Antibody recognition of the transcription repressor TEM1

Target, from the plant AP2/ERF and B3 domain-containing repressor TEM1: SSSVVLDSENGVETESRKLPSSKYKGVVPQPNGRWGAQIYEKHQRVWLGTFNEEEEAASSYDIAVRRFRGRDAVTNFKSQVDGNDAESAFLDAHSKAEIVDMLRKHTYADEFEQSRRKFVNG

Starting antibody Fv: VH: QVQLVQSGSELKKPGASVKVSCKASGYTFTDYGMHWVRQAPGQGLEWMGWIDTYTGEPTYADDFKGRFVFSLDTSVSTAYLQISSLKAEDTAVYYCARGKRRNSFFFYWGQGTLVTVSS VL: DIVMTQSPLSLPVTPGEPASISCKSSQSLLGLNPEFTPLAWYLQKPGQSPQLLIYWASKRASGVPDRFSGSGSGTDFTLKISRVEAEDVGVYYCKQRKNGNAFGQGTKLEIK

Heavy- and light-chain residues carry the prefixes H: and L:, while target residues have none. Numbering runs sequentially along each chain. Every structure and binding outcome here is computed, not measured.

The site includes a loop at K18 to P20, a strand-and-turn region from Q30 to W35, and an acidic stretch from E53 to E56. Beside that stretch, S59, S60, I63, L103 and Y108 form a partly nonpolar helical patch. Each trial is compared with the parent sequence, the best design up to that point.

The first trial is H:Y54I, in CDR-H2. The tyrosine hydrogen-bonds to the K18 backbone and lies against K18, L19 and P20. Predicted binding is essentially unchanged. Isoleucine gives up K18 but still touches L19 and P20, suggesting that nonpolar contact is enough here. The parent sequence keeps its tyrosine.

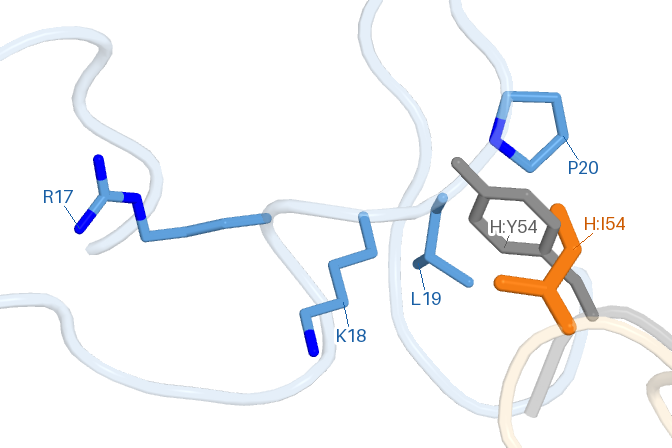
H:Y54I near K18, L19 and P20, with the old side chain gray, the new one orange and target residues blue. In every panel, a dashed line is a polar contact in that particular model; the text goes by what most predictions agree on, which may be fewer bonds.

L:L32M alters a CDR-L1 leucine that nestles among E56, S59, S60, I63, L103 and Y108, with a backbone hydrogen bond to E56. The mutation is predicted to diminish binding and is dropped. The variant has no reliable bound model, but a flexible, unbranched methionine may fit the patch less snugly than leucine.

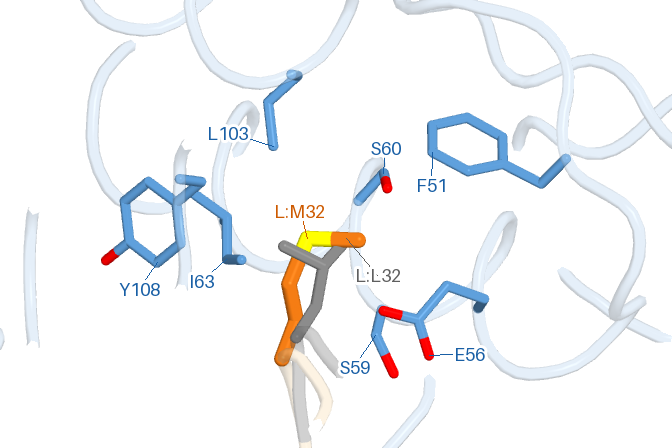
L:L32M with E56, S59, S60, I63, L103 and Y108.

L:R97L replaces a CDR-L3 arginine that rests on E53 and forms salt bridges with E53 and E55. The result is a large predicted gain, and the variant becomes the parent sequence. Leucine only grazes E53. Elsewhere, L:P38 now meets E53 and H:R101 gains a hydrogen bond to the R34 backbone, while H:N103 loses its bond to the N52 backbone. The shorter side chain may let neighboring loops settle better, although the contacts do not fully explain so large a change.

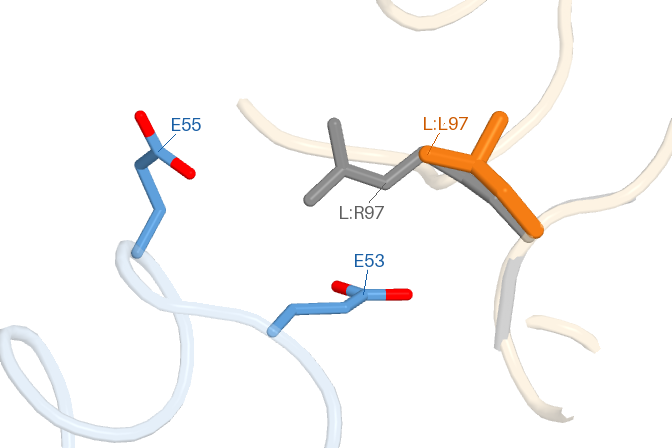
L:R97L beside E53 and E55.

H:D52N neutralizes a CDR-H2 aspartate that has no consistent contact with the target. Predicted binding is much weaker, so the aspartate stays. The calculation finds no dependable placement for this variant, and the contacts offer no explanation.

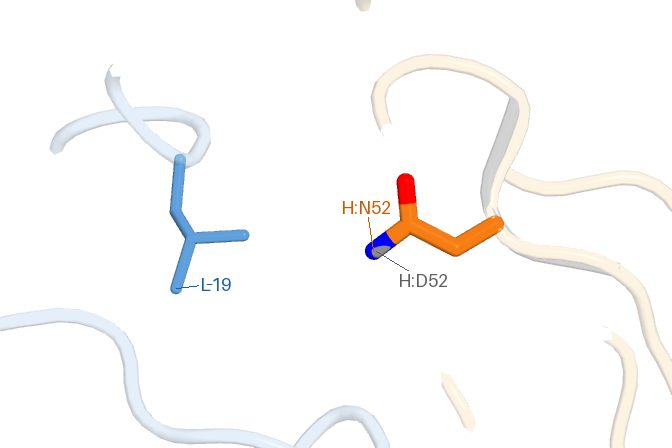
H:D52N near L19, with the variant laid onto the earlier design's pose.

H:D31S removes another aspartate without a lasting target contact, this one in CDR-H1. The calculation shows no real preference, and the mutation is not kept. Serine makes no lasting contact either, so the position appears to lie outside the working interface.

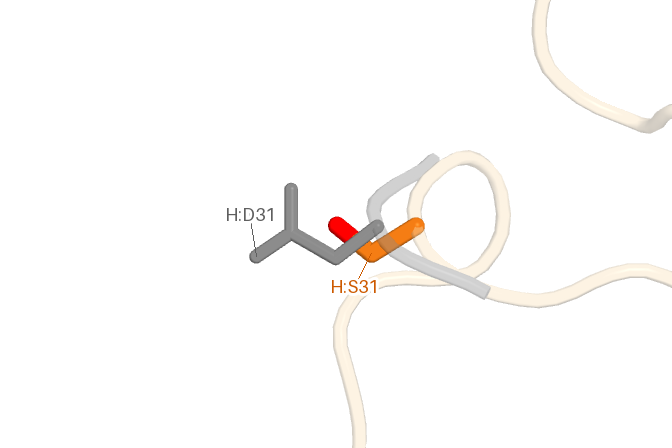
H:D31S, with no target residue close enough to be drawn.

L:E35Q turns a CDR-L1 glutamate, also without a stable target contact, into its neutral amide. This is predicted to boost binding and joins L:R97L in the parent sequence. Glutamine brushes F77 and K78, while H:T59 gains a hydrogen bond to N32 and L:L30 packs against A109. Removing a negative charge plausibly eases repulsion from the acidic face of the target.

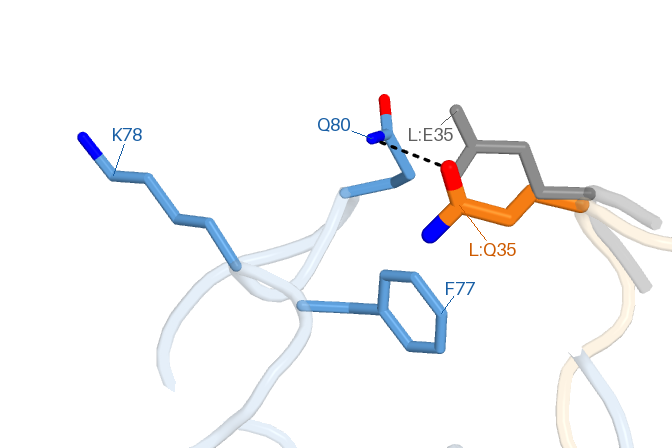
L:E35Q near F77, K78 and Q80.

H:D52N is tried on this updated parent sequence, where the aspartate still has no regular partner on the target. It is strongly disfavored by the calculation and is set aside. The antibody shifts, and the asparagine touches N10 and hydrogen-bonds to the E9 backbone, outside the original site. The contacts of H:W50 with G33, H:Y54 with K18 and H:T59 with N32 disappear. The aspartate may help organize its own loop.

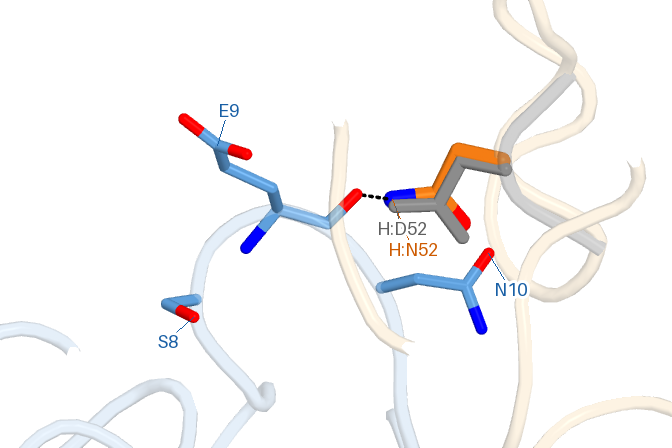
H:D52N near S8, E9 and N10, with the old binder laid onto the new pose.

H:T55S trims a methyl group from a CDR-H2 threonine that just reaches L19. Predicted binding stays about level, and threonine is retained. Serine loses the light contact, which seems to contribute little.

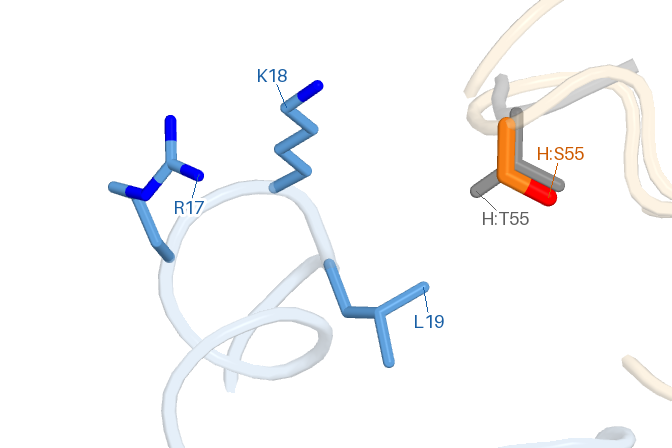
H:T55S near R17, K18 and L19.

L:F36K puts lysine in place of a CDR-L1 phenylalanine that lies against E55 and F77. The variant is expected to be a much weaker binder and is discarded. No trustworthy complex emerges. Although lysine could in principle pair with E55, it probably cannot replace the broad nonpolar surface that the ring offers to F77.

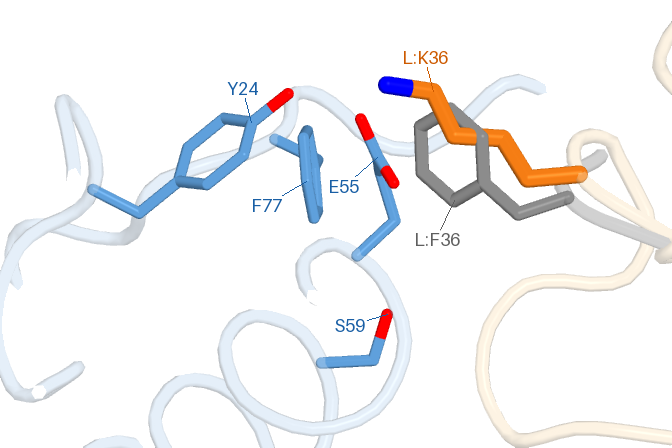
L:F36K with E55 and F77, the variant laid onto the earlier design's pose.

H:F105R exchanges a CDR-H3 phenylalanine that makes no persistent target contact for arginine. Predicted binding is stronger, and the mutation enters the parent sequence. The arginine forms salt bridges with E53 and E55, the likely source of the gain. These are the glutamates that L:R97 once engaged, so the value of a positive charge seems to depend on where it is anchored.

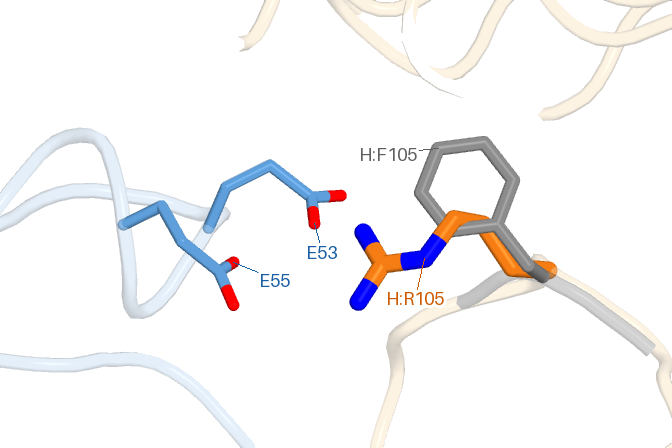
H:F105R beside E53 and E55.

H:D52N returns in a parent sequence whose aspartate now lightly touches G33. A large predicted loss follows, and the mutation is again rejected. The antibody moves, leaving asparagine skimming P31 and N32. H:Y54 lets go of K18, and H:R101 loses its bond to the R34 backbone. The same outcome in three backgrounds suggests that the carboxylate supports the binding arrangement indirectly.

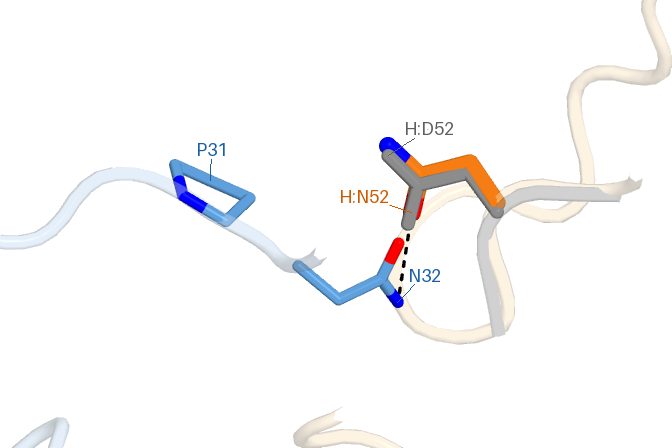
H:D52N near P31 and N32, with the old binder laid onto the new pose.

H:R101N shortens a CDR-H3 arginine that packs against P20, G33 and W35 and hydrogen-bonds to the backbones of Q30 and R34. This is predicted to diminish binding sharply, so arginine remains. In the shifted complex, asparagine touches only G33, and H:R102 loses its own contact with that glycine. Asparagine presumably lacks the reach to combine packing with both hydrogen bonds.

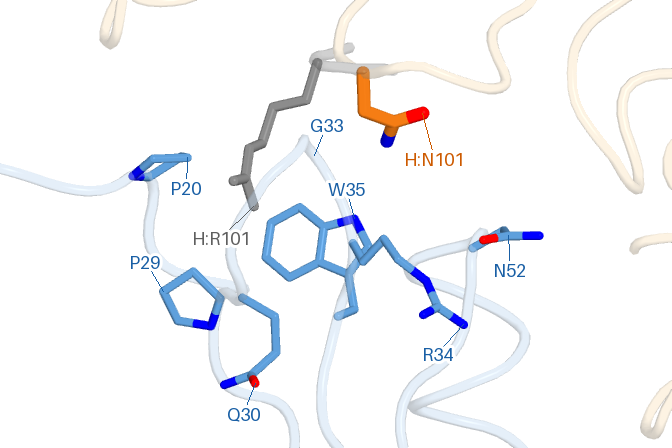
H:R101N with P20, Q30, G33, R34 and W35.

L:Q35W places tryptophan where glutamine makes glancing contact with F77, K78 and Q80. Predicted binding is far weaker, and glutamine is kept. The indole packs against Q80, but L:L30 loses A109, and L:L32 loses both S59 and its backbone bond to E56. The bulky ring appears to unsettle the hold of CDR-L1 on the helices.

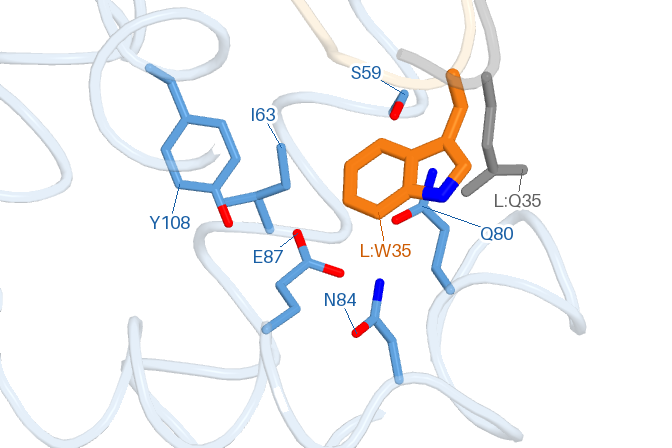
L:Q35W with S59, Q80 and Y108, the old binder laid onto the new pose.

L:L32Y substitutes tyrosine for the leucine seated among E56, S59, S60, I63, L103 and Y108. The calculation strongly disfavors it, and leucine stays. Tyrosine keeps most of those contacts, reaches F51 and H106, and hydrogen-bonds to the L103 backbone. However, it no longer touches S59, L:L30 loses E113, and H:R102 loses G33. Taken with the methionine result, this suggests that the patch selects for leucine's shape rather than for wider contact.

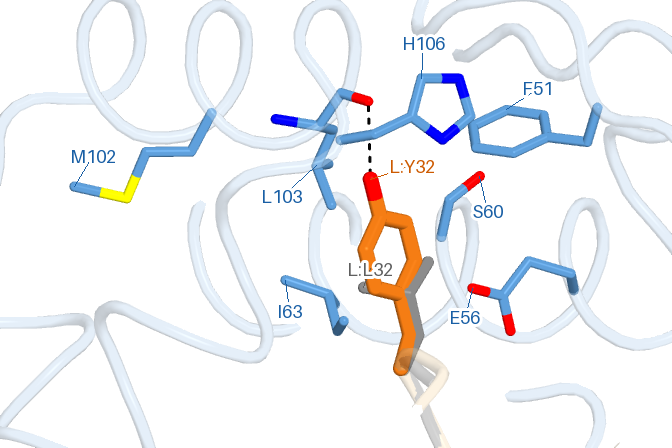
L:L32Y with F51, E56, S60, I63, L103 and H106.

H:R101Y puts an aromatic ring in place of the arginine that spans P20, G33 and W35 and bonds to the Q30 and R34 backbones. The variant is expected to be a weaker binder and is not adopted. The antibody shifts and tyrosine merely grazes E54, while H:Y54 loses its packing on K18 and L:L32 its bond to E56. Like asparagine, tyrosine seems unable to stand in for a long, flexible chain ending in several hydrogen-bond donors.

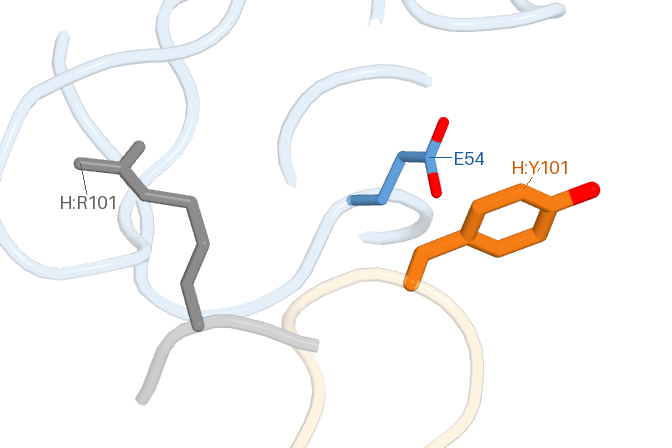
H:R101Y near E54, with the old binder laid onto the new pose.

The best design overall carries L:R97L + L:E35Q + H:F105R. Its interface is modelled with confidence, and its predicted binding is much stronger than that of the starting antibody.

Final antibody Fv: VH: QVQLVQSGSELKKPGASVKVSCKASGYTFTDYGMHWVRQAPGQGLEWMGWIDTYTGEPTYADDFKGRFVFSLDTSVSTAYLQISSLKAEDTAVYYCARGKRRNSRFFYWGQGTLVTVSS VL: DIVMTQSPLSLPVTPGEPASISCKSSQSLLGLNPQFTPLAWYLQKPGQSPQLLIYWASKRASGVPDRFSGSGSGTDFTLKISRVEAEDVGVYYCKQLKNGNAFGQGTKLEIK

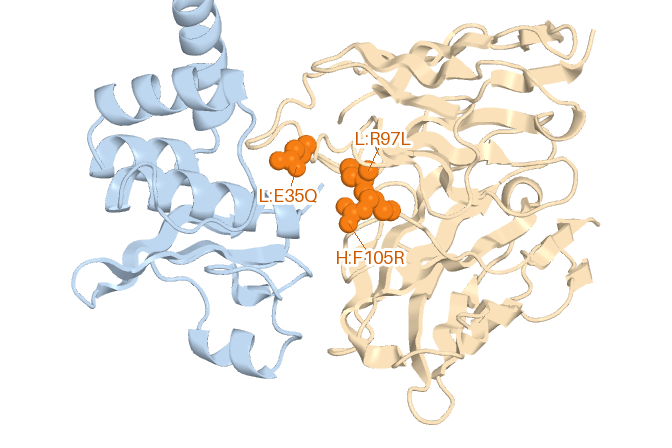
The whole final complex, with the target pale blue, the binder pale orange and the side chains that differ from the start as orange spheres.

Against TEM1, the predictions favor leucine at L:32 for the helical patch, phenylalanine at L:36 against E55 and F77, and arginine at H:101 to pack on W35 and bond to the Q30 and R34 backbones. For E53 and E55, they favor arginine at H:105 together with leucine at L:97. They also prefer neutral, modestly sized glutamine at L:35, and aspartate at H:52 despite its scant direct contact. H:54 accepts tyrosine or isoleucine against L19 and P20, and H:31 and H:55 tolerate serine. The changes to avoid, by these calculations, are bulky aromatics at L:32 and L:35, methionine at L:32, lysine at L:36, asparagine at H:52, and asparagine or tyrosine at H:101.